# Fitting a helical minibinder to a PRC-barrel domain

The surface this binder covers is a patchwork of strands, loops and a short helix, rich in valine and leucine and edged with exposed backbone. It belongs to a PRC-barrel domain-containing protein from Natrialbaceae, and the sequence shown may be just one domain of it.

Target: MTVLASTLSNKPVMRSDGKDVGTVRNVTGNVTTGELESILVTPSNDSTFGFEQTDDGLLRIPVSLVESVDDYLMLEHRRQQNPSRQRV

Starting minibinder, 92 residues: PSLEEVVKIIKKVVKKVVKENLDEEEEIIEAMIRYVTYVIVMQYKELEEKGIDLDEEELKKLAEKQAKNIIKNLKKQGPKAFEIIKILFGNN

Folding the sequences together gives this model.
Amino acid sequence: MTVLASTLSNKPVMRSDGKDVGTVRNVTGNVTTGELESILVTPSNDSTFGFEQTDDGLLRIPVSLVESVDDYLMLEHRRQQNPSRQRV
Amino acid sequence: PSLEEVVKIIKKVVKKVVKENLDEEEEIIEAMIRYVTYVIVMQYKELEEKGIDLDEEELKKLAEKQAKNIIKNLKKQGPKAFEIIKILFGNN
């Protein structure tokens, strides 16, 4: 687990239901493999949307939840999945 | 070598490896060069902290091997990884 310093990007992060999550600041990756792990997002408001926060108050959002990438990052809106699956 | 020289050597190798091993649009290629270079520089700094010195030839070999591995791993992670890298490392 490694936090990677990246070019600061002020791209918005939104949920597919239209809710504003925040602004992407960074990405974490595995320094051994180079695989992406999470984006670090400055929250737009007091809601964490259930995501963990870093000590610096950034939301840590798994890259697996990024549904599409354009002028903004769109997060998968969590829906009731197959009942046999755990909540994430 | 100084960190500045190390970065230049790594970036030069990464640029060649990325262009030879990825068939993607130019903006993704440029972002990948920046991201992969950054990861390998961090790997080098971890070695340096442990007292491991690399000469220029060893540094080039590290950069080539790791760039190929990182590209391979990102391909397995899927096309979203390249798009995220494009957004975060392509717009300076």

Nothing here has been assayed: structures and effects on binding alike are a model's predictions. Each variant mutates the parent sequence, meaning the best binder so far, and its mutations carry forward only if it outperforms that sequence.

## 1. Q77A/K80W

Problem: Binder Gln77 lies against target Glu35 and Leu36 and hydrogen-bonds to the latter's backbone. Binder Lys80 bonds to the target backbone at Ser64 and Val66. What does Q77A/K80W do?

Solution: It is predicted to be strongly deleterious, and no reliable binding pose emerges. Removing both polar anchors is a plausible cause, though their effects cannot be separated.

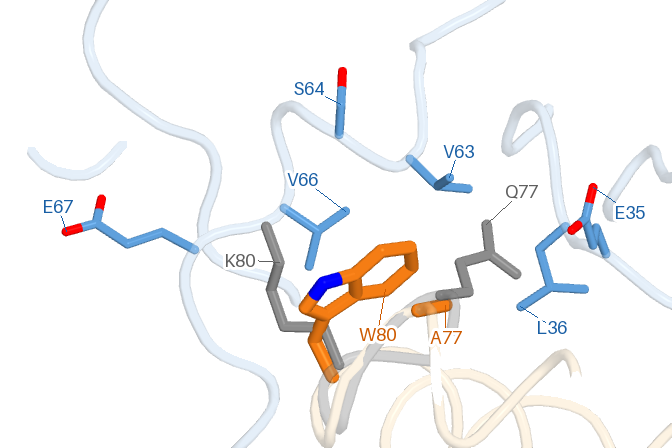
Q77A/K80W near target Leu36, Ser64 and Val66, with old side chains gray, new ones orange and target residues blue. Only one of the repeated predictions is pictured each time, with dashes for its possible hydrogen bonds; only those that persist from model to model count as bonds in the text.

## 2. E83L/I84F/N91D

Problem: Binder Glu83 touches target Val69, Ile84 meets target Leu36, Val63 and Val66, and Asn91 has no lasting partner. How does E83L/I84F/N91D fare?

Solution: It underperforms in silico. Leu83 keeps its contact and Phe84 adds target Val69 and Leu73, but Lys80 loses its bond to target Ser64. The ring may win contacts at its neighbor's expense.

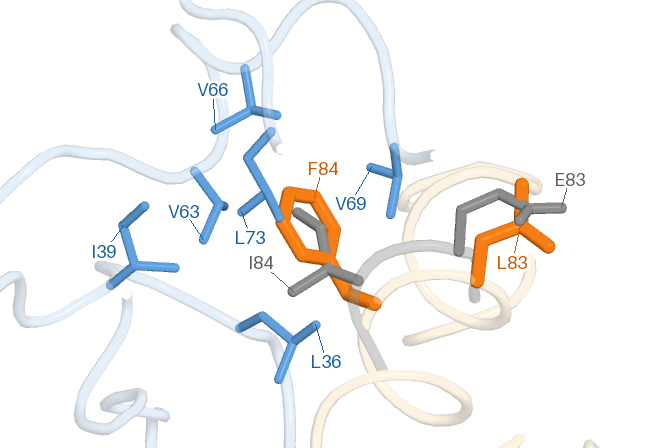
I84F/E83L beside target Leu36, Val63, Val69 and Leu73.

## 3. L88F

Problem: Binder Leu88 rests on target Val24 and Val27. Does the aromatic ring of L88F suit this strand?

Solution: The mutation is predicted to be beneficial and enters the parent sequence. Phe88 keeps both valines, adds target Ala5, Ser9, Arg25 and Asn26, and forms a backbone hydrogen bond with Thr7. Elsewhere, binder Tyr38 gains a bond to target Leu4. The broad ring probably covers surface that leucine cannot reach.

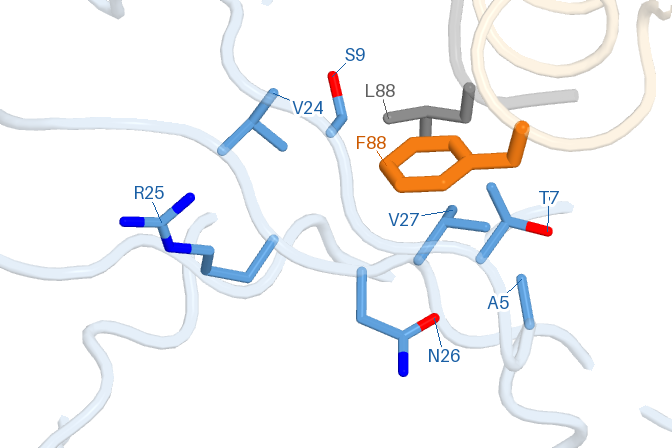
L88F among target Ala5, Ser9, Val24 and Val27.

## 4. V39Y/Q43T/I84L

Problem: Binder Val39 and Gln43 touch target Val31, with Gln43 also bonding to its backbone. Ile84 meets target Val27, Leu36 and Val63. What follows from V39Y/Q43T/I84L?

Solution: The variant underperforms badly in silico. Tyr39 bonds to the backbone of target Asn30 and Val31, but Thr43 disengages, and Leu84 trades target Val27 for Val69. The new bonds apparently cannot offset the altered fit.

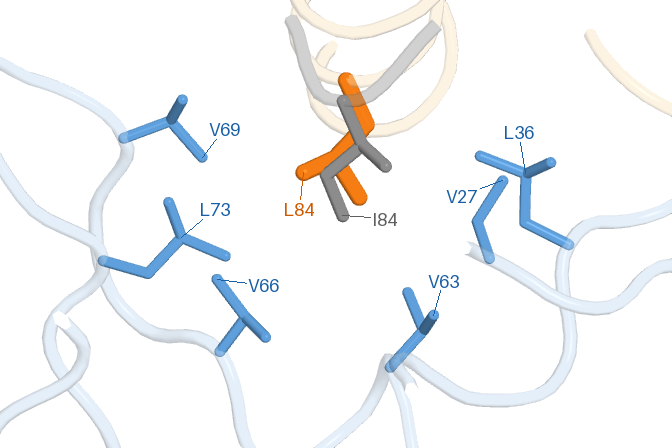
I84L with target Val27, Leu36, Val63 and Val69.

## 5. Q43A/K76N/F89L

Problem: Binder Gln43 holds the backbone of target Val31, Lys76 has no regular contact, and Phe89 touches target Ala5. What is the effect of Q43A/K76N/F89L?

Solution: It is predicted to be deleterious. Ala43 and Leu89 only graze the target, and Asn76 stays clear. Alanine's side chain cannot hydrogen-bond, which may explain part of the loss.

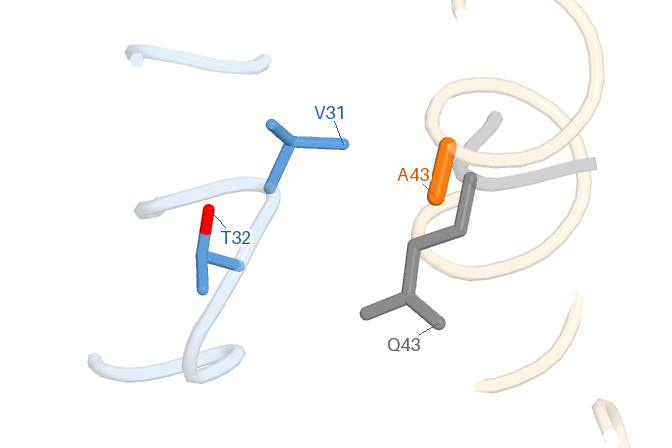
Q43A next to target Val31 and Thr32.

## 6. Q77V/F89R

Problem: Binder Gln77 engages target Glu35 and Leu36, while Phe89 sits by target Ala5. How does Q77V/F89R compare?

Solution: In silico, it underperforms the parent sequence. Arg89 hydrogen-bonds to target Ser9, but Val77 loses contact and the binder shifts. Short, nonpolar valine probably cannot replace glutamine's hold on the backbone.

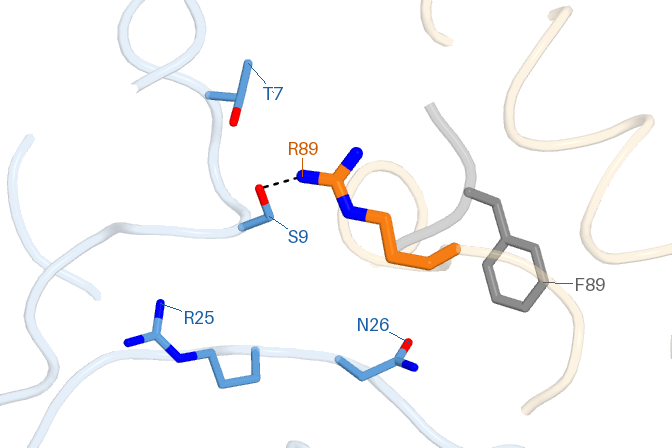
F89R near target Ser9 and Arg25, with the old binder overlaid on the new pose.

## 7. V39I/N69S/E83Y

Problem: Binder Val39 touches target Val31, Asn69 skims target Thr32 and Thr33, and Glu83 meets target Val69. What does V39I/N69S/E83Y change?

Solution: The set is predicted to be neutral and is not kept. Ile39 adds target Gly34, Ser69 has no stable partner, and Tyr83 stays on target Val69. These positions seem to allow some variety.

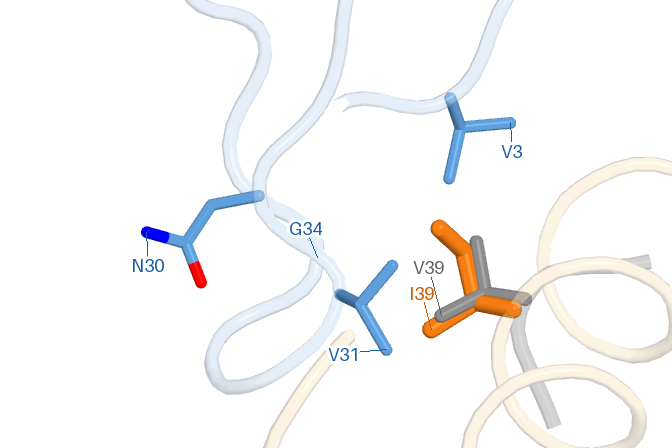
V39I alongside target Val31 and Gly34.

## 8. Y38E/K65E/E83K

Problem: Binder Tyr38 touches target Val3 and bonds to the backbone of Leu4. Binder Lys65 is off the interface, and Glu83 meets target Val69. What comes of rearranging charges with Y38E/K65E/E83K?

Solution: The variant outperforms in silico and becomes the parent sequence. Glu38 merely brushes target Val3, Glu65 remains free, and Lys83 keeps target Val69. The contacts do not explain the gain, although longer-range electrostatics might contribute.

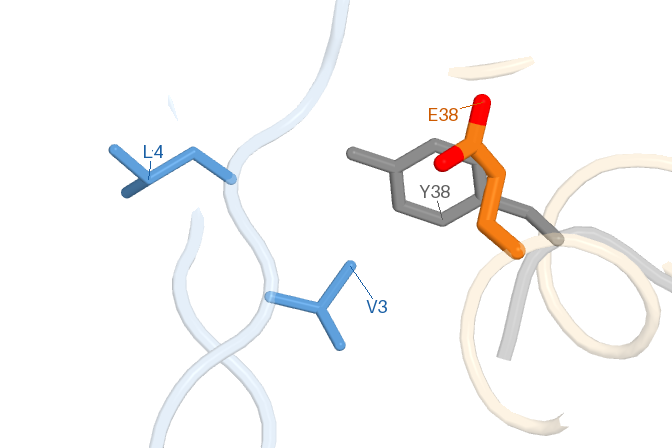
Y38E beside target Val3 and Leu4.

## 9. Y35V/M42S/I84W

Problem: Binder Tyr35 bonds to target Gly34 and touches Leu36. Binder Met42 covers target Val3 and Val31, and Ile84 sits among target Val27, Leu36, Val63 and Val69. How does Y35V/M42S/I84W do?

Solution: It is predicted to be highly deleterious, and the binder can no longer be placed with confidence. Two side chains shrink while a third grows, plausibly leaving gaps in one place and crowding in another.

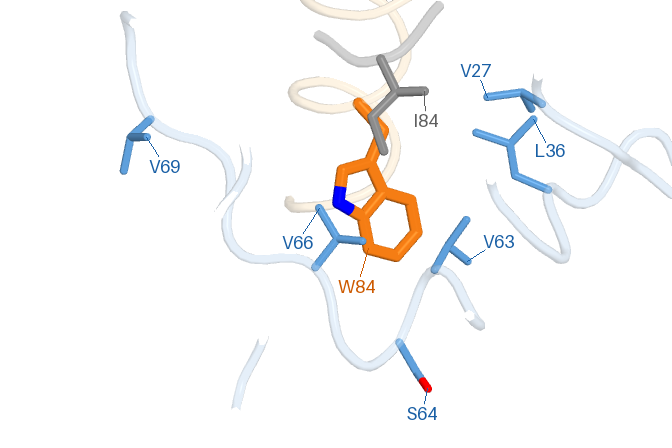
I84W with target Val27, Leu36, Val63 and Val69.

## 10. Q77F/K80F/F88N

Problem: Binder Gln77 bonds to the target backbone at Leu36, Lys80 does so at Val63 and Val66, and Phe88 spreads over the target strand from Val24 to Val27. What happens with Q77F/K80F/F88N?

Solution: It underperforms by a wide margin in silico, leaving the pose uncertain. The chemistry is probably mismatched, with rings where hydrogen bonds were and a small amide facing valines.

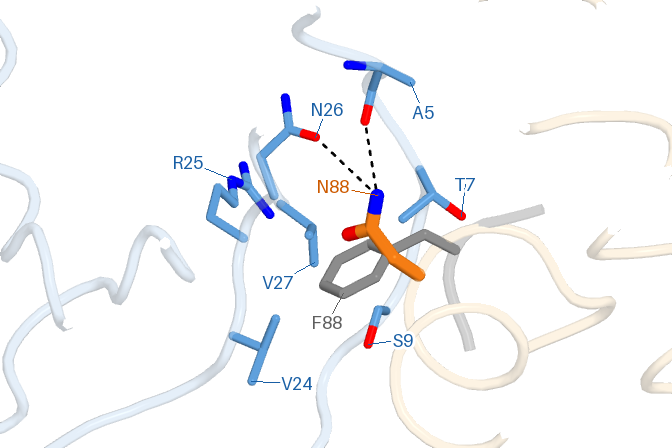
F88N near target Ala5, Val24 and Val27.

## 11. Q66N/I87L

Problem: Binder Gln66 just reaches target Thr32, and Ile87 leans on target Lys11. Does the conservative pair Q66N/I87L matter?

Solution: It is predicted to be beneficial, and both mutations join the parent sequence. Asn66 has no lasting contact, while Leu87 touches target Ser9 as well as Lys11. Leucine's branching may fit this edge better, though neither mutation is tested alone.

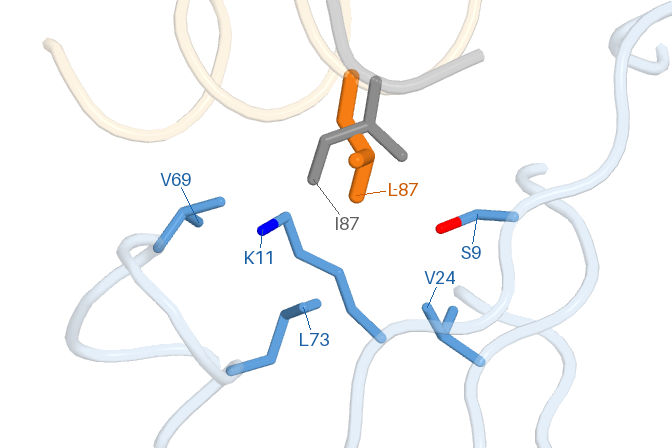
I87L beside target Ser9 and Lys11.

## 12. E46H/Q77Y

Problem: Binder Glu46 touches target Met1, and Gln77 holds target Glu35 and Leu36. Where does E46H/Q77Y lead?

Solution: The pair is predicted to be strongly deleterious. His46 adds target Val31, but Tyr77 retains only target Glu35. Tyrosine can hydrogen-bond, yet its rigid ring probably cannot aim the hydroxyl where glutamine puts its amide.

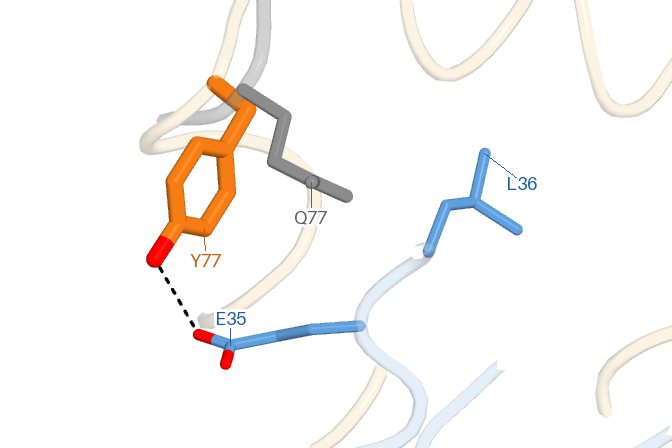
Q77Y next to target Glu35 and Leu36.

## 13. Y35F/E38R/F88Y

Problem: Binder Tyr35 bonds to target Gly34, Glu38 grazes target Val3 and Leu4, and Phe88 covers target Ala5, Ser9 and Val24 through Val27. What does Y35F/E38R/F88Y bring?

Solution: It underperforms severely in silico. Arg38 bonds to the backbone of target Leu4, but Phe35 loses target Gly34, and Tyr88 loses target Ser9 and Arg25. Removing one hydroxyl and adding another may both be costly, since a polar group at an interface needs a partner.

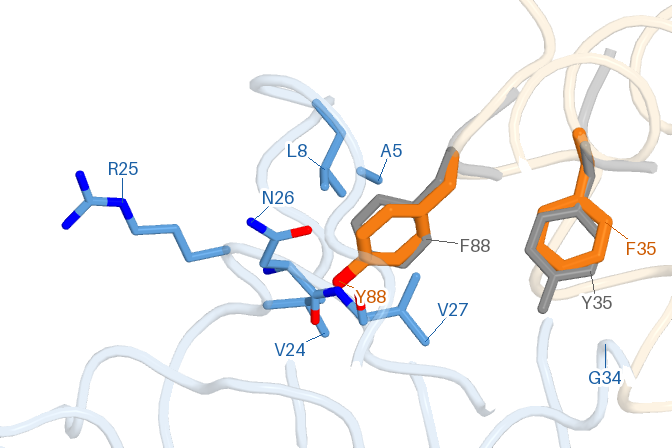
F88Y/Y35F with target Val24, Val27 and Gly34.

## 14. I70W/I85M

Problem: Binder Ile70 lies against target Gly34, and Ile85 against target Leu36. How does the interface respond to I70W/I85M?

Solution: A large deleterious effect is predicted. Trp70 adds target Val31 and Thr33 and bonds to the backbone of Thr32, while Met85 hardly reaches target Leu36. Binder Gln43 loses its bond to target Val31, suggesting that the bulky ring disturbs the fit around this loop.

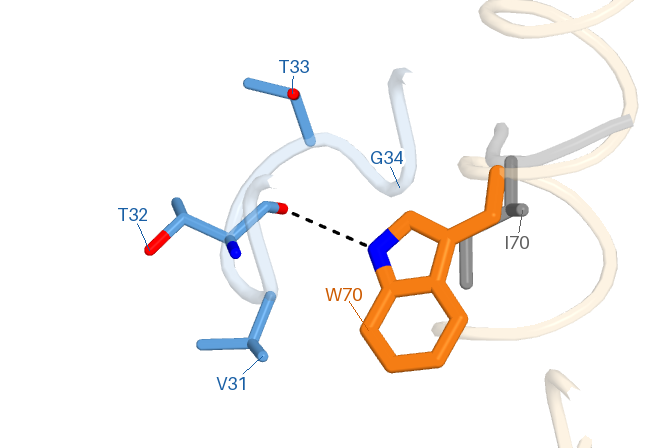
I70W at target Val31, Thr32, Thr33 and Gly34.

## 15. K45P/F88L

Problem: Binder Lys45 sits in the second helix without a target partner, while Phe88 spans target Ala5, Ser9 and Val24 through Val27. What results from K45P/F88L?

Solution: The variant greatly underperforms in silico. Leu88 touches only target Val24 and Val27, undoing the expansion seen in variant 3. Proline, which interrupts helical hydrogen bonding, may add to the damage.

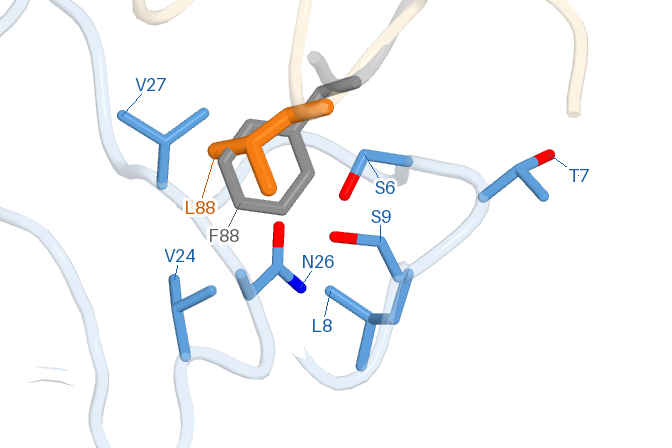
F88L near target Ser9, Val24 and Val27.

## 16. L87R/F88Y

Problem: Binder Leu87 meets target Ser9 and Lys11, next to Phe88 on the target's Val24 strand. How does the more polar L87R/F88Y perform?

Solution: It is predicted to be very deleterious. Arg87 bonds to the backbone of target Asp70 and Asp71 but brings its positive charge close to target Lys11. Tyr88 gives up target Ala5, Ser9, Arg25 and Asn26 for Lys11 and Leu73. Repulsion and a displaced ring could both contribute.

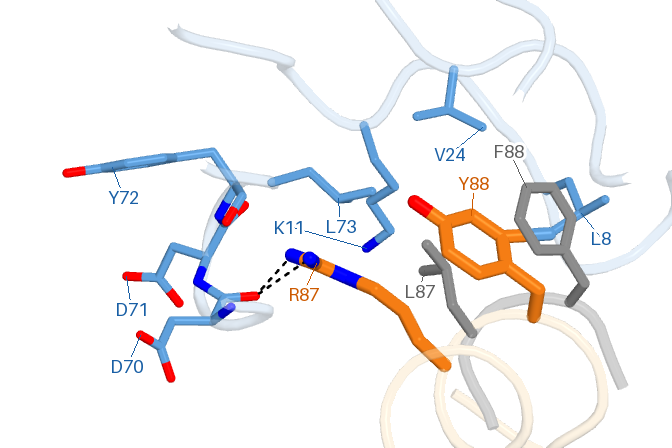
F88Y/L87R among target Lys11, Val24, Asp70 and Asp71.

## 17. N69L

Problem: Binder Asn69 now has no consistent contact with the target. What does N69L offer?

Solution: The mutation is predicted to be neutral, so the parent sequence stands. Leu69 only skims target Thr32, probably burying too little surface to matter.

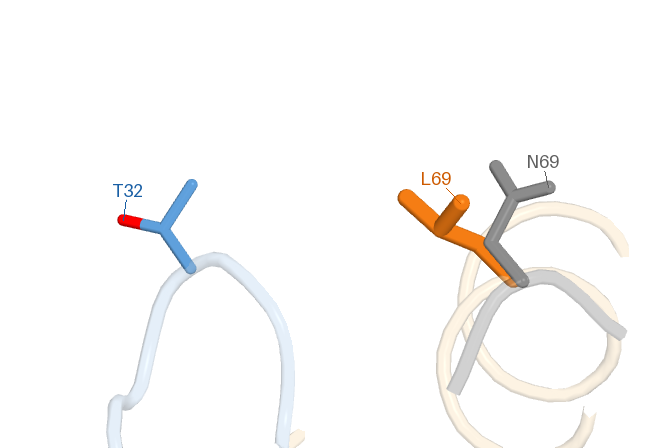
N69L beside target Thr32.

## 18. I84N/F88L

Problem: Binder Ile84 nestles among target Val27, Leu36, Val63 and Val69, and Phe88 covers the adjoining strand. What happens under I84N/F88L?

Solution: It underperforms in silico. The binder repositions, with Asn84 scarcely in contact and Leu88 moving to target Leu8, Leu36, Ile39 and Val63. Binder Gln77 loses its bond to target Leu36. A polar amide is probably a poor match for this greasy patch.

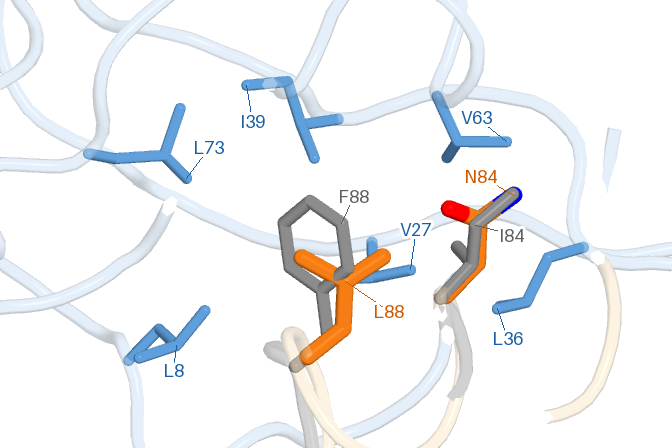
F88L/I84N near target Leu8, Leu36 and Val63, with the old binder overlaid on the new pose.

## 19. L74M/Q77M/I84Y

Problem: Binder Leu74 brushes target Gly34 through Leu36, Gln77 bonds to target Leu36, and Ile84 occupies the hydrophobic patch beside it. How does L74M/Q77M/I84Y fare?

Solution: It is predicted to be strongly deleterious. The pose moves, Met74 grazes target Gly34, and Met77 keeps only target Glu35. Tyr84 bonds to the backbone of target Val63 but leaves the rest of the patch. Losing glutamine's anchor and isoleucine's packing likely outweighs that bond.

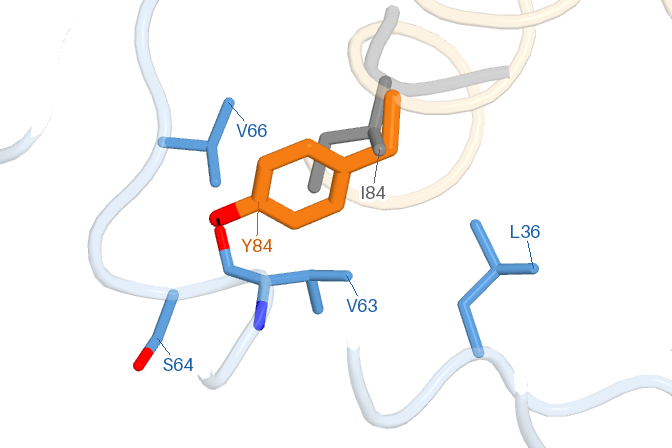
I84Y near target Leu36 and Val63, with the old binder overlaid on the new pose.

## The resulting design

The best design is variant 11, which carries Y38E/K65E/Q66N/E83K/I87L/L88F. It far outperforms the starting binder in silico, and its interface is predicted with confidence.

Final sequence: PSLEEVVKIIKKVVKKVVKENLDEEEEIIEAMIRYVTEVIVMQYKELEEKGIDLDEEELKKLAEENAKNIIKNLKKQGPKAFKIIKLFFGNN

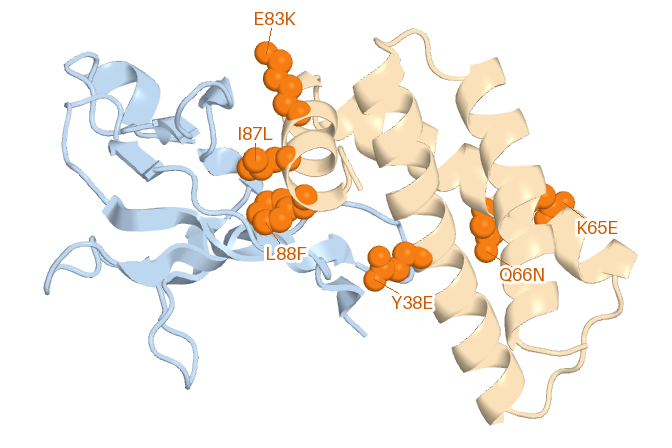
The final complex, with the target pale blue, the binder pale orange and side chains that differ from the start as orange spheres.

## What this target wants from a binder

The predictions favor closely fitted hydrophobic side chains on the binder's fourth helix. Phe88, lying across target Val24 through Val27, has the clearest support because its benefit appears in a single mutation. Ile84 suits the patch around target Leu36 and Val63, and every variant replacing it underperforms, though always alongside other mutations. Leu87 appears to suit the edge at target Ser9 and Lys11.

Around this core, the predictions favor side chains that hydrogen-bond to the target's backbone: binder Tyr35 to Gly34, Gln43 to Val31, Gln77 to Leu36, and Lys80 to Val63, Ser64 and Val66. Binder Asn73, never mutated, does the same at target Thr33. Binder Val39, Met42, Ile70 and Ile85 supply nonpolar packing, while positions 69 and 83 look more permissive.

Mostly on the evidence of combined mutations, the predictions disfavor large rings at binder positions 70, 77, 80 and 84, smaller or more polar residues at 88, and arginine at 87 beside target Lys11. Several variants gain contacts and still underperform in silico, so judge each new contact by what it displaces.